A cysteine, with its small, sulfur-bearing side chain, stands out on a mostly helical patch of a histidine phosphatase family protein from a Lentisphaerota bacterium. That patch is the target of a 63-residue minibinder. All structures and outcomes here are computed predictions, untested by experiment.

The target sequence: MKTLILQRHAKAEKDGDDDLCRPLTPVGLSDAAAQGEALRQLDVYPELILHSNAMRARQTAEIMAVKLELSQGYTIEDAELYNCDSCTLISIIRNLPDDVDSVLIVAHNPAVEIVADTLSLSGLGHFRPSEAAVCTFDISEWRSISQRSCTDNKFIAKSE

The starting binder: MKVNANGKEFDIEIKEITKDYVSIMFKFLNIDAFATIPLKYYLEDPEGYIKYYVDAYVKAILQ

Here is the predicted structure of the unmutated complex.
Amino acid sequence: MKTLILQRHAKAEKDGDDDLCRPLTPVGLSDAAAQGEALRQLDVYPELILHSNAMRARQTAEIMAVKLELSQGYTIEDAELYNCDSCTLISIIRNLPDDVDSVLIVAHNPAVEIVADTLSLSGLGHFRPSEAAVCTFDISEWRSISQRSCTDNKFIAKSE
Amino acid sequence: MKVNANGKEFDIEIKEITKDYVSIMFKFLNIDAFATIPLKYYLEDPEGYIKYYVDAYVKAILQ
Repeated sequence: MKTLILQRHAKAEKDGDDDLCRPLTPVGLSDAAAQGEALRQLDVYPELILHSNAMRARQTAEIMAVKLELSQGYTIEDAELYNCDSCTLISIIRNLPDDVDSVLIVAHNPAVEIVADTLSLSGLGHFRPSEAAVCTFDISEWRSISQRSCTDNKFIAKSE
Repeated sequence: MKVNANGKEFDIEIKEITKDYVSIMFKFLNIDAFATIPLKYYLEDPEGYIKYYVDAYVKAILQ
């Protein structure tokens, strides 16, 4: 059984000349921590956190790791996730290491919400910043992931 | 540098300054915590914005 958590990075500052370097806002910090607490309450603990090289994605992933009490070395930065399309995101998922059974990916819309909708039992809709989907699949290899193999999905909406 | 945030004193280490941001580190809950401040805010009021972002981080984690 494989568990995929797809998460849109939390709210980032709009200022600055370099998109890669926009950090999370204070609201974004709070929202990311709340999403981490929600996963903790669901007993969802990723074995690997993969995130884009954007500062906003890195910060989101780091806060998720802190809230989930994950040790150092559970996070990997992947620049291919930076504003990638849905086909690229699916390819990255299918190439995940098969000895890892649960993975959190922190990346960007629209790819995150498109892939979540493509792989889940039913459409999950729009992801606001920080929001995540937890999807489980009856597979032993990530390359076999498909909507048909999805056994459960939960959308973790942020509070209003 | 020392700042007071959320009723506690934190020792702040500046880790990186770029054209867009300032990255800081501080000890919180026996871990190394990191916060990132837009450079333009930092330049306006370094101590004030360090306090603001440290406080936001601490409140986020403790909620």

Each mutant is built on and compared with the best design so far, called the baseline.

## Positions 53 and 60

In the binder's second helix, Tyr53 hydrogen-bonds to target Glu13 and rests on Pro26, while Ala60 lies against target Leu29 and Ser30. Would p.Tyr53Asp with p.Ala60Lys make a stronger or weaker binder?

Far weaker, by prediction. The mutant cannot be placed reliably on the target. Losing the ring or crowding the alanine's spot could each be responsible.

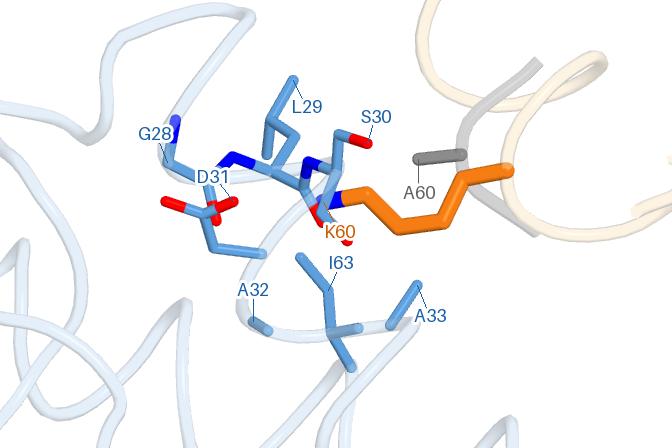
The p.Ala60Lys change laid onto the baseline pose, with the old side chain gray, the new one orange and target residues, including Leu29, Ser30 and Ala33, blue. Here and below, any dashes link polar atoms that lie close in one sampled model; the description keeps to bonds found in a majority of the models.

## Positions 28 and 52

Binder Phe28, on the third strand, has no steady target contact, and Tyr52, in the second helix, leans on target Pro26. Is binding lost with p.Phe28Leu and p.Tyr52Asn?

No, predicted binding rises sharply, and this mutant becomes the baseline. Leu28 only grazes target Val66, and Asn52 has no steady partner, but the binder shifts. Its Phe34 now meets target Met55 and makes a backbone hydrogen bond to Gln59, while its Thr36 bonds to the backbone of target Cys21. Together, the smaller side chains may let the fourth strand settle better.

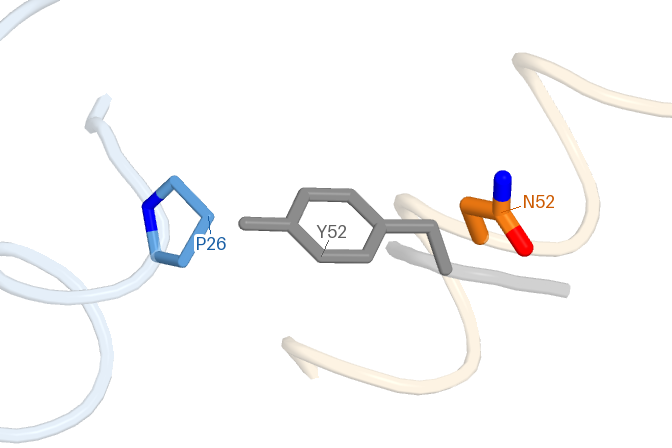
The p.Tyr52Asn change beside target Pro26.

## Isoleucine at 30

Asn30, in a binder loop, brushes target Leu70 and Gln72. How is binding affected by p.Asn30Ile?

It isn't, really, in the prediction, and the baseline stays. Ile30 finds no lasting contact, and a new one between binder Tyr53 and target Leu24 brings no clear benefit.

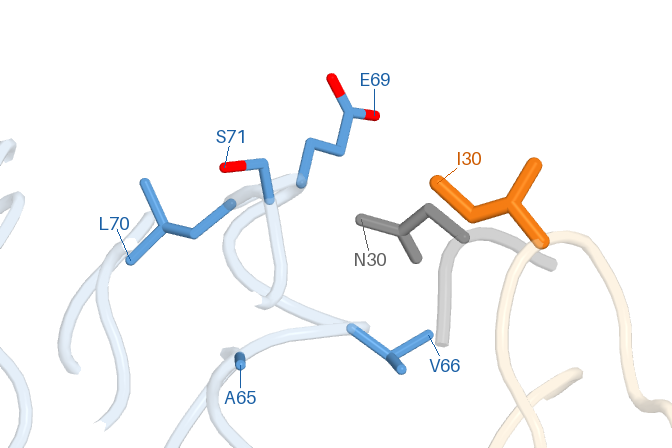
The p.Asn30Ile change near target Val66, Glu69 and Leu70.

## Serine at 30

The same lightly engaged asparagine can also shrink while staying polar. What does p.Asn30Ser do to the strength of the complex?

Nothing notable is predicted, so Asn30 remains. Serine holds no steady contact either, suggesting that the asparagine contributes little.

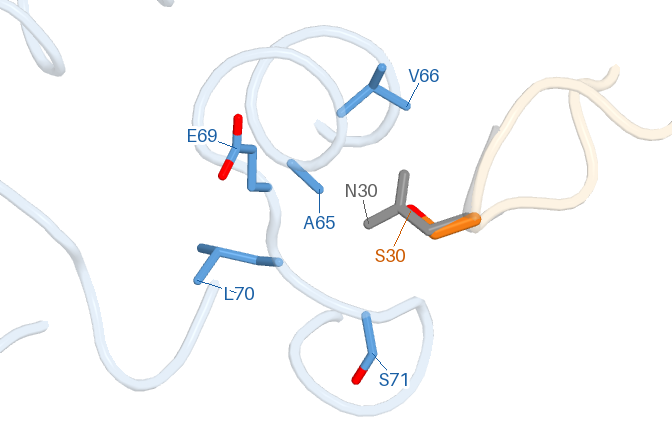
The p.Asn30Ser change near target Val66, Glu69 and Leu70.

## Positions 30 and 57

Binder Tyr57, in the second helix, sits against target Leu29 and Ile63 and hydrogen-bonds to Glu62. If p.Tyr57His is paired with p.Asn30Phe in the peripheral loop, is the result stronger or weaker?

Weaker, as modelled. Phe30 gains contacts with target Val66, Glu69 and Leu70, while His57 keeps the hydrophobic neighbours but loses the bond to Glu62. Since position 30 tolerates other changes, histidine is the likelier cause, though neither change is tested alone.

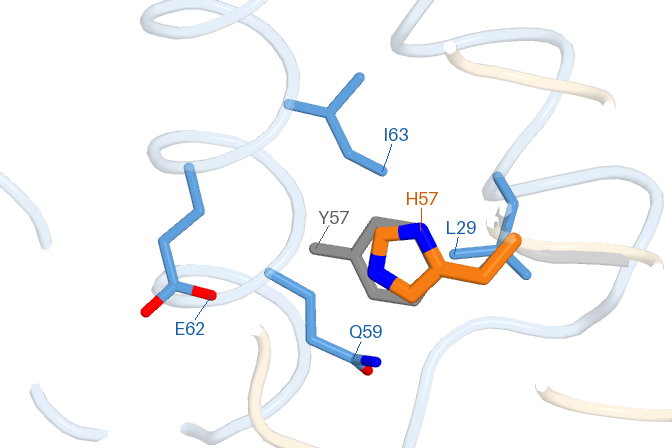
The p.Tyr57His change among target Leu29, Gln59, Glu62 and Ile63.

## Positions 35 and 61

Ala35, on the binder's fourth strand, skims target Met55 and Gln59. Ile61, in its second helix, nestles against target Ile63 and Val66, with a backbone hydrogen bond to Lys67. Is binding lost with p.Ala35Val and p.Ile61Met?

Yes, predicted binding declines steeply. Val35 grazes target Leu29, and Met61 touches target Val66 and Lys67 but loses Ile63 and the hydrogen bond. The binder shifts, undoing the earlier gains at its Phe34 and Thr36. Either new shape could be unseating it.

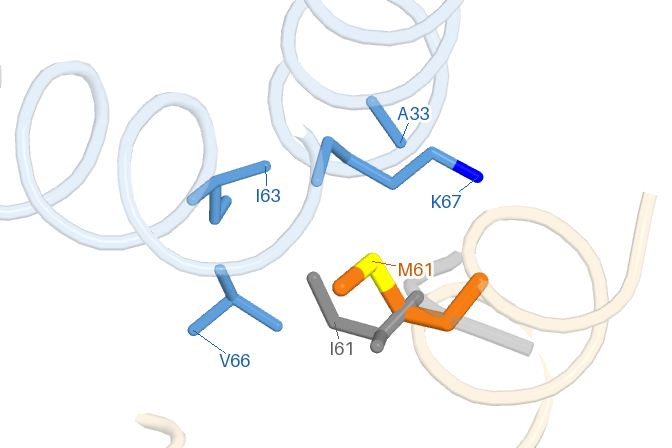
The p.Ile61Met change beside target Ile63, Val66 and Lys67.

## Isoleucine at 21

Tyr21, on the binder's third strand, rests against target Cys21. How does binding respond to p.Tyr21Ile?

Hardly at all, by prediction, and the change is not kept. Ile21 reaches the same cysteine, so this contact seems to need no aromatic ring.

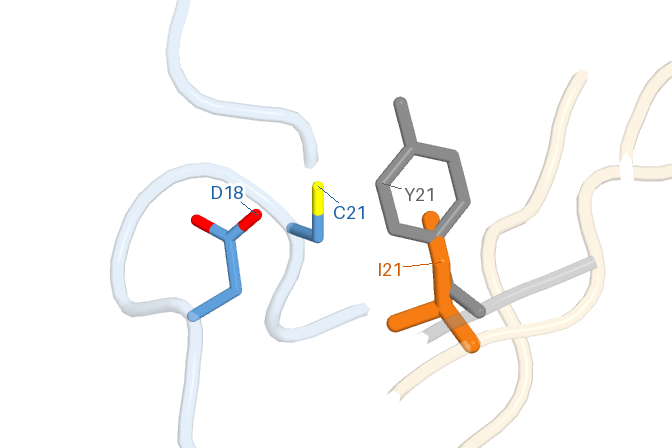
The p.Tyr21Ile change near target Asp18 and Cys21.

## Positions 38 and 61

Binder Pro38, on the fourth strand, just reaches target Asp15, while Ile61 lies against target Ile63 and Val66. What do p.Pro38Tyr and p.Ile61Tyr do to the complex?

They weaken it greatly in the model. The binder moves, with Tyr38 meeting target Cys21 and Tyr61 keeping target Val66 and Lys67 but losing Ile63. A broad ring may fit the isoleucine's place poorly, although replacing the rigid proline could matter too.

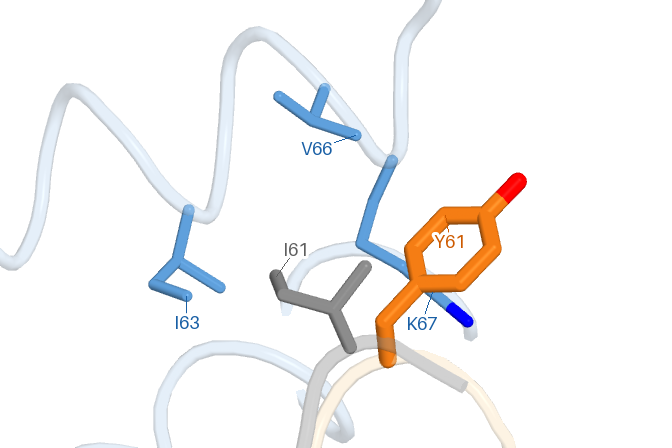
The p.Ile61Tyr change beside target Ile63, Val66 and Lys67.

## Positions 36 and 60

Binder Thr36 touches target Cys21 and Met55 and hydrogen-bonds to the cysteine's backbone. Binder Ala60 faces target Leu29 and Ser30. Would you expect a stronger or weaker binder from p.Thr36Phe with p.Ala60Glu?

The prediction is much weaker, with no dependable binding arrangement. Phenylalanine lacks threonine's hydroxyl, and glutamate puts bulk and charge beside a leucine, so both are plausible causes.

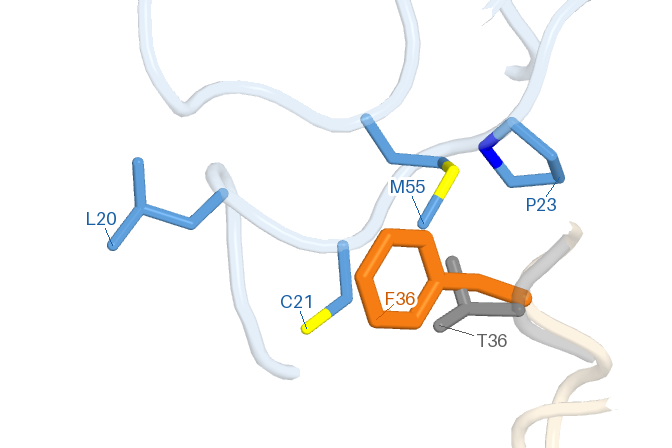
The p.Thr36Phe change laid onto the baseline pose, near target Cys21, Pro23 and Met55.

## Positions 36 and 61

Binder Thr36, by target Cys21 and Met55, and binder Ile61, by target Ile63 and Val66, each give up a carbon in this mutant. Is binding lost with p.Thr36Ser and p.Ile61Val?

No, it is predicted to be preserved, and the baseline stands. Ser36 loses target Met55 but keeps the bond to Cys21, and Val61 retains the isoleucine's partners. A hydroxyl and a branched hydrophobic group appear to be enough.

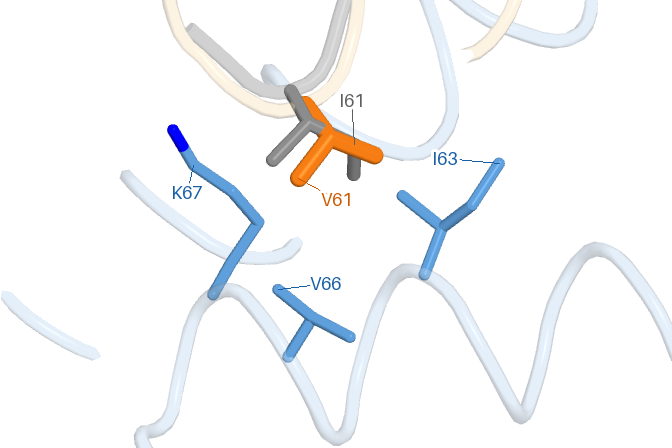
The p.Ile61Val change beside target Ile63, Val66 and Lys67.

## Glycine at 61

The p.Ile61Gly change removes the binder side chain that covers target Ile63 and Val66. How is binding affected?

Very negatively, according to the model. The binder adopts a different pose, with Gly61 only brushing target Glu37 and Lys67. Lost hydrophobic contact is the likely reason, and flexible glycine may also loosen the helix.

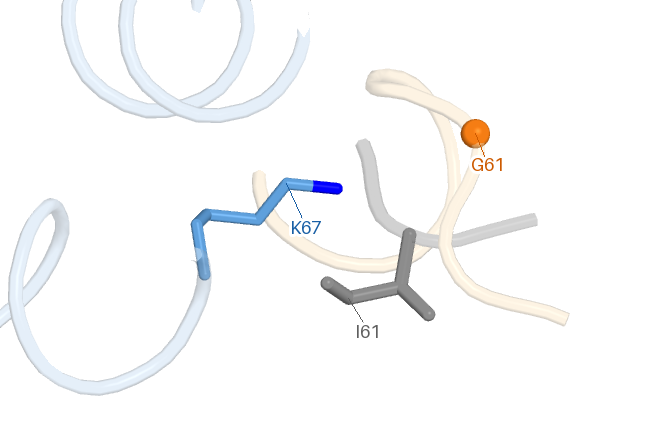
The p.Ile61Gly change near target Lys67, with the old binder laid onto the new pose.

## Positions 30 and 35

Binder Asn30 lightly touches target Leu70 and Gln72, as Ala35 does target Met55 and Gln59. What do p.Asn30Ser and p.Ala35Leu do to the strength of the complex?

They cut its predicted strength sharply. Leu35 reaches target Leu29, but the binder shifts and its fourth strand loses contacts with target Met55, Gln59 and Cys21. The serine is neutral alone, which points to the leucine, probably through its bulk.

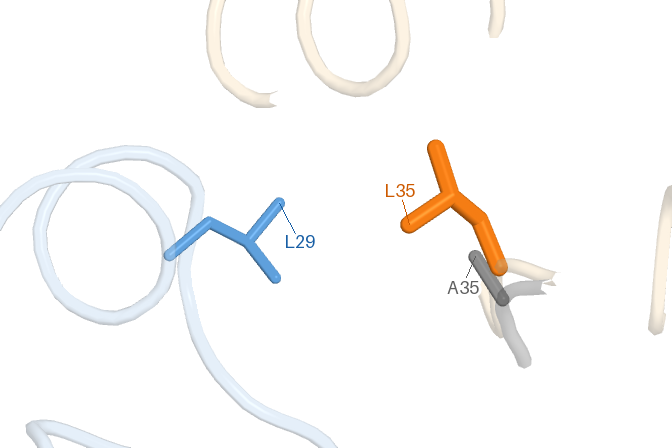
The p.Ala35Leu change near target Leu29, with the old binder laid onto the new pose.

## Lysine at 41

Tyr41, in the binder's first helix, lies against target Asp15 and hydrogen-bonds to it. Would p.Tyr41Lys give a stronger or weaker binder?

Neither: predicted binding is comparable, and tyrosine stays. Despite its opposite charge, Lys41 makes only glancing contact with the aspartate. The original bond may be worth little, perhaps because water competes for it.

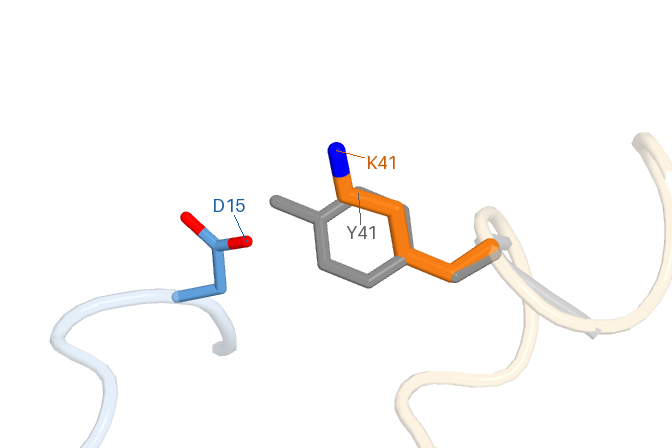
The p.Tyr41Lys change beside target Asp15.

## Glutamates at 32 and 60

Asp32, on the binder's fourth strand, makes a backbone hydrogen bond to target Gln72, and Ala60 sits against target Leu29 and Ser30. Is binding lost with p.Asp32Glu and p.Ala60Glu?

Yes, computed binding falls a long way, and the binder's placement becomes uncertain. The change at 32 is chemically mild, so crowding at 60 is the more natural suspect, though unproven.

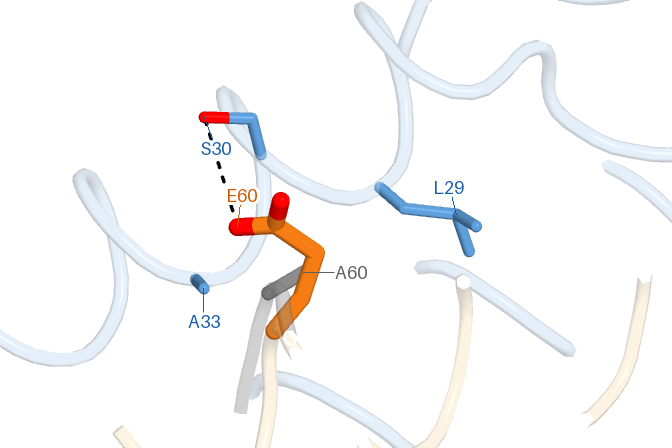
The p.Ala60Glu change near target Leu29, Ser30 and Ala33.

## Glutamate at 35

Binder Ala35 offers only a methyl group to target Met55 and Gln59. How is binding affected by p.Ala35Glu?

Negatively, in the prediction. Glu35 ends up near target Glu62, and the binder shifts, parting its Phe34 from target Met55. Like charges may repel, but size could also matter, since the mutants carrying valine or leucine here fare poorly too.

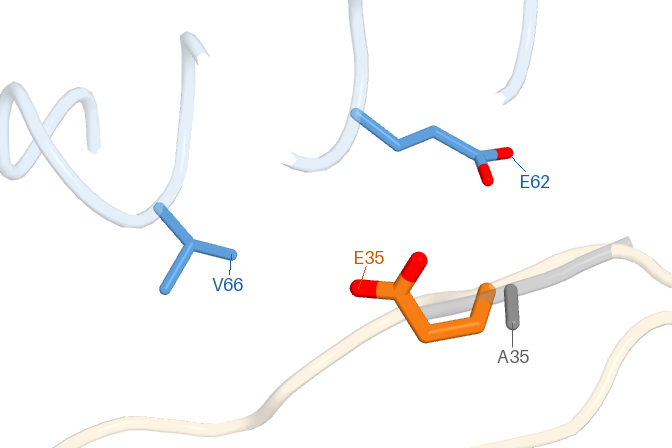
The p.Ala35Glu change near target Glu62 and Val66, with the old binder laid onto the new pose.

## Methionine at 34

Binder Phe34 presses against target Met55 and Arg58, while its backbone hydrogen-bonds to Gln59 and Glu62. What does p.Phe34Met do to the complex?

Nothing notable, as computed, so the baseline holds. Met34 keeps those contacts except the bond to Glu62. A flexible hydrophobic chain can apparently stand in for the ring.

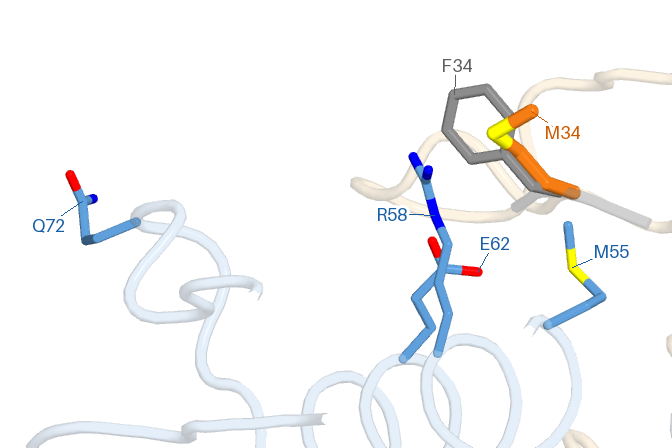
The p.Phe34Met change among target Met55, Arg58, Glu62 and Gln72.

## Glutamate at 32, tyrosine at 60

Binder Asp32 still bonds through its backbone to target Gln72, and Ala60 still faces target Leu29 and Ser30. With p.Asp32Glu and p.Ala60Tyr, would you call the result stronger or weaker?

Far weaker, the model says, and no trustworthy pose emerges. Tyrosine is uncharged, which suggests a size limit at 60, although the change at 32 is never tested separately.

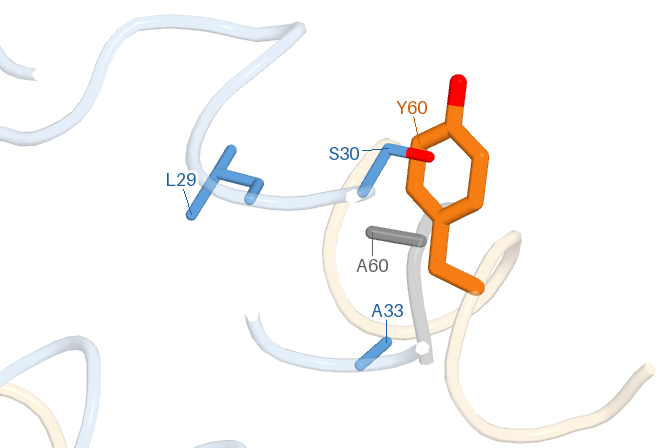
The p.Ala60Tyr change near target Leu29, Ser30 and Ala33.

## Leucine at 56

Ala56, in the binder's second helix, touches target Pro26. Is binding lost with p.Ala56Leu?

No, a large gain is predicted, and this mutant becomes the baseline. Leu56 still meets Pro26, but the binder resettles. Its Tyr21 and Thr36 reach target Arg58, its Phe34 trades target Met55 for Gln72, and its Asp20 leaves the like-charged target Asp17. Leucine probably covers the proline's nonpolar ring better, and the shift may add to the benefit.

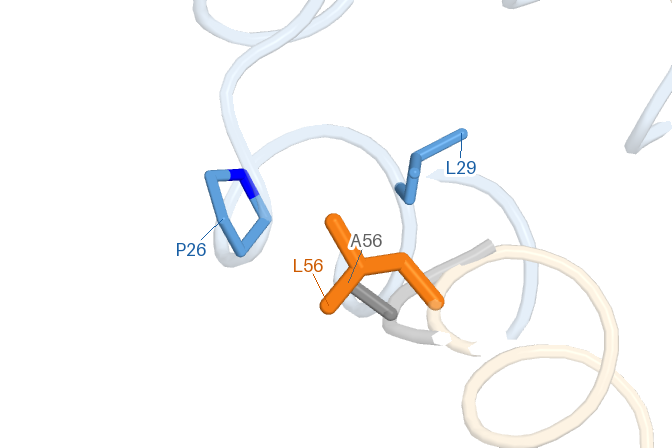
The p.Ala56Leu change beside target Pro26 and Leu29.

## Proline at 60

In the new baseline, binder Ala60 rests on target Leu29. How is binding affected by p.Ala60Pro?

Predicted binding suffers badly. Pro60 has no steady contact, and the binder shifts, separating its Pro38 from target Cys21 and breaking the bond from its Tyr41 to target Asp15. Proline lacks the backbone hydrogen that a helix relies on, so it probably distorts this closely fitted stretch.

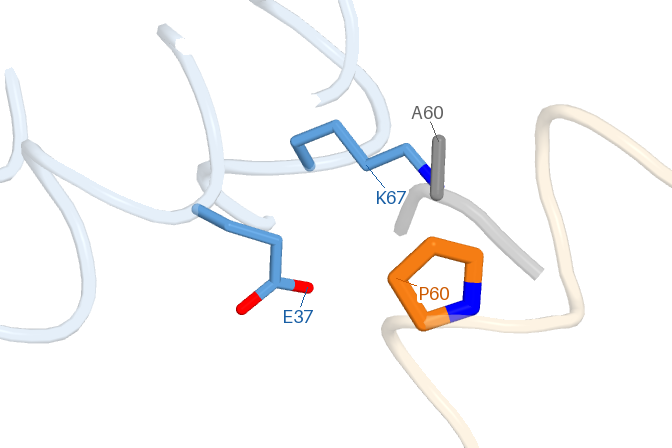
The p.Ala60Pro change with target Glu37 and Lys67, the old binder laid onto the new pose.

## What this target wants

The best design overall carries p.Phe28Leu, p.Tyr52Asn and p.Ala56Leu, and is predicted to bind far better than the start.

Its sequence: MKVNANGKEFDIEIKEITKDYVSIMFKLLNIDAFATIPLKYYLEDPEGYIKNYVDLYVKAILQ

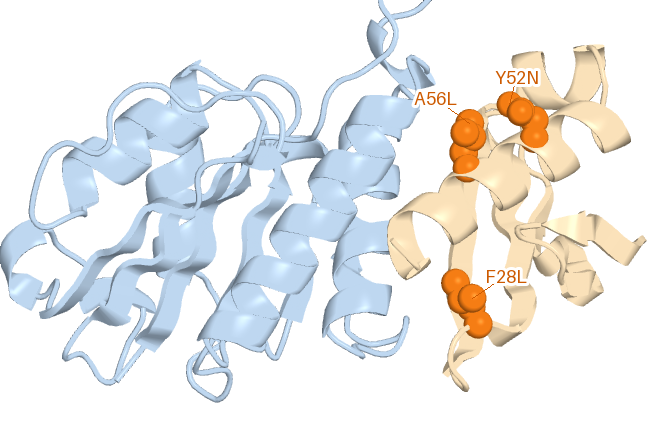
The final complex, with the target pale blue, the binder pale orange and the side chains that differ from the start as orange spheres.

The predictions favor a largely hydrophobic face on the binder's second helix. Leu56 covers target Pro26, Ala60 fits against target Leu29, and Tyr57 and Ile61 share target Ile63 and Val66. Tyr53 adds contact with target Leu29 and a hydrogen bond to Gln59. Position 56 does better with leucine than alanine, while 61 suits a compact, branched side chain, either isoleucine or valine.

The binder's fourth strand carries much of the rest. Thr36 hydrogen-bonds to target Gln59 and Glu62, and Pro38 lies among target Cys21, Pro23 and Met55. Mutants made before the last gain favor alanine at 35 and accept a small hydroxyl side chain at 36 and phenylalanine or methionine at 34. Binder positions 21, 30 and 41 tolerate the single changes tried.

The predictions argue against glycine at 61, proline at 60, and bulk or negative charge at 35. With less certainty, because the changes come in pairs, they also discourage large side chains at 60, methionine or tyrosine at 61, histidine at 57, and keeping both original aromatic rings at 28 and 52.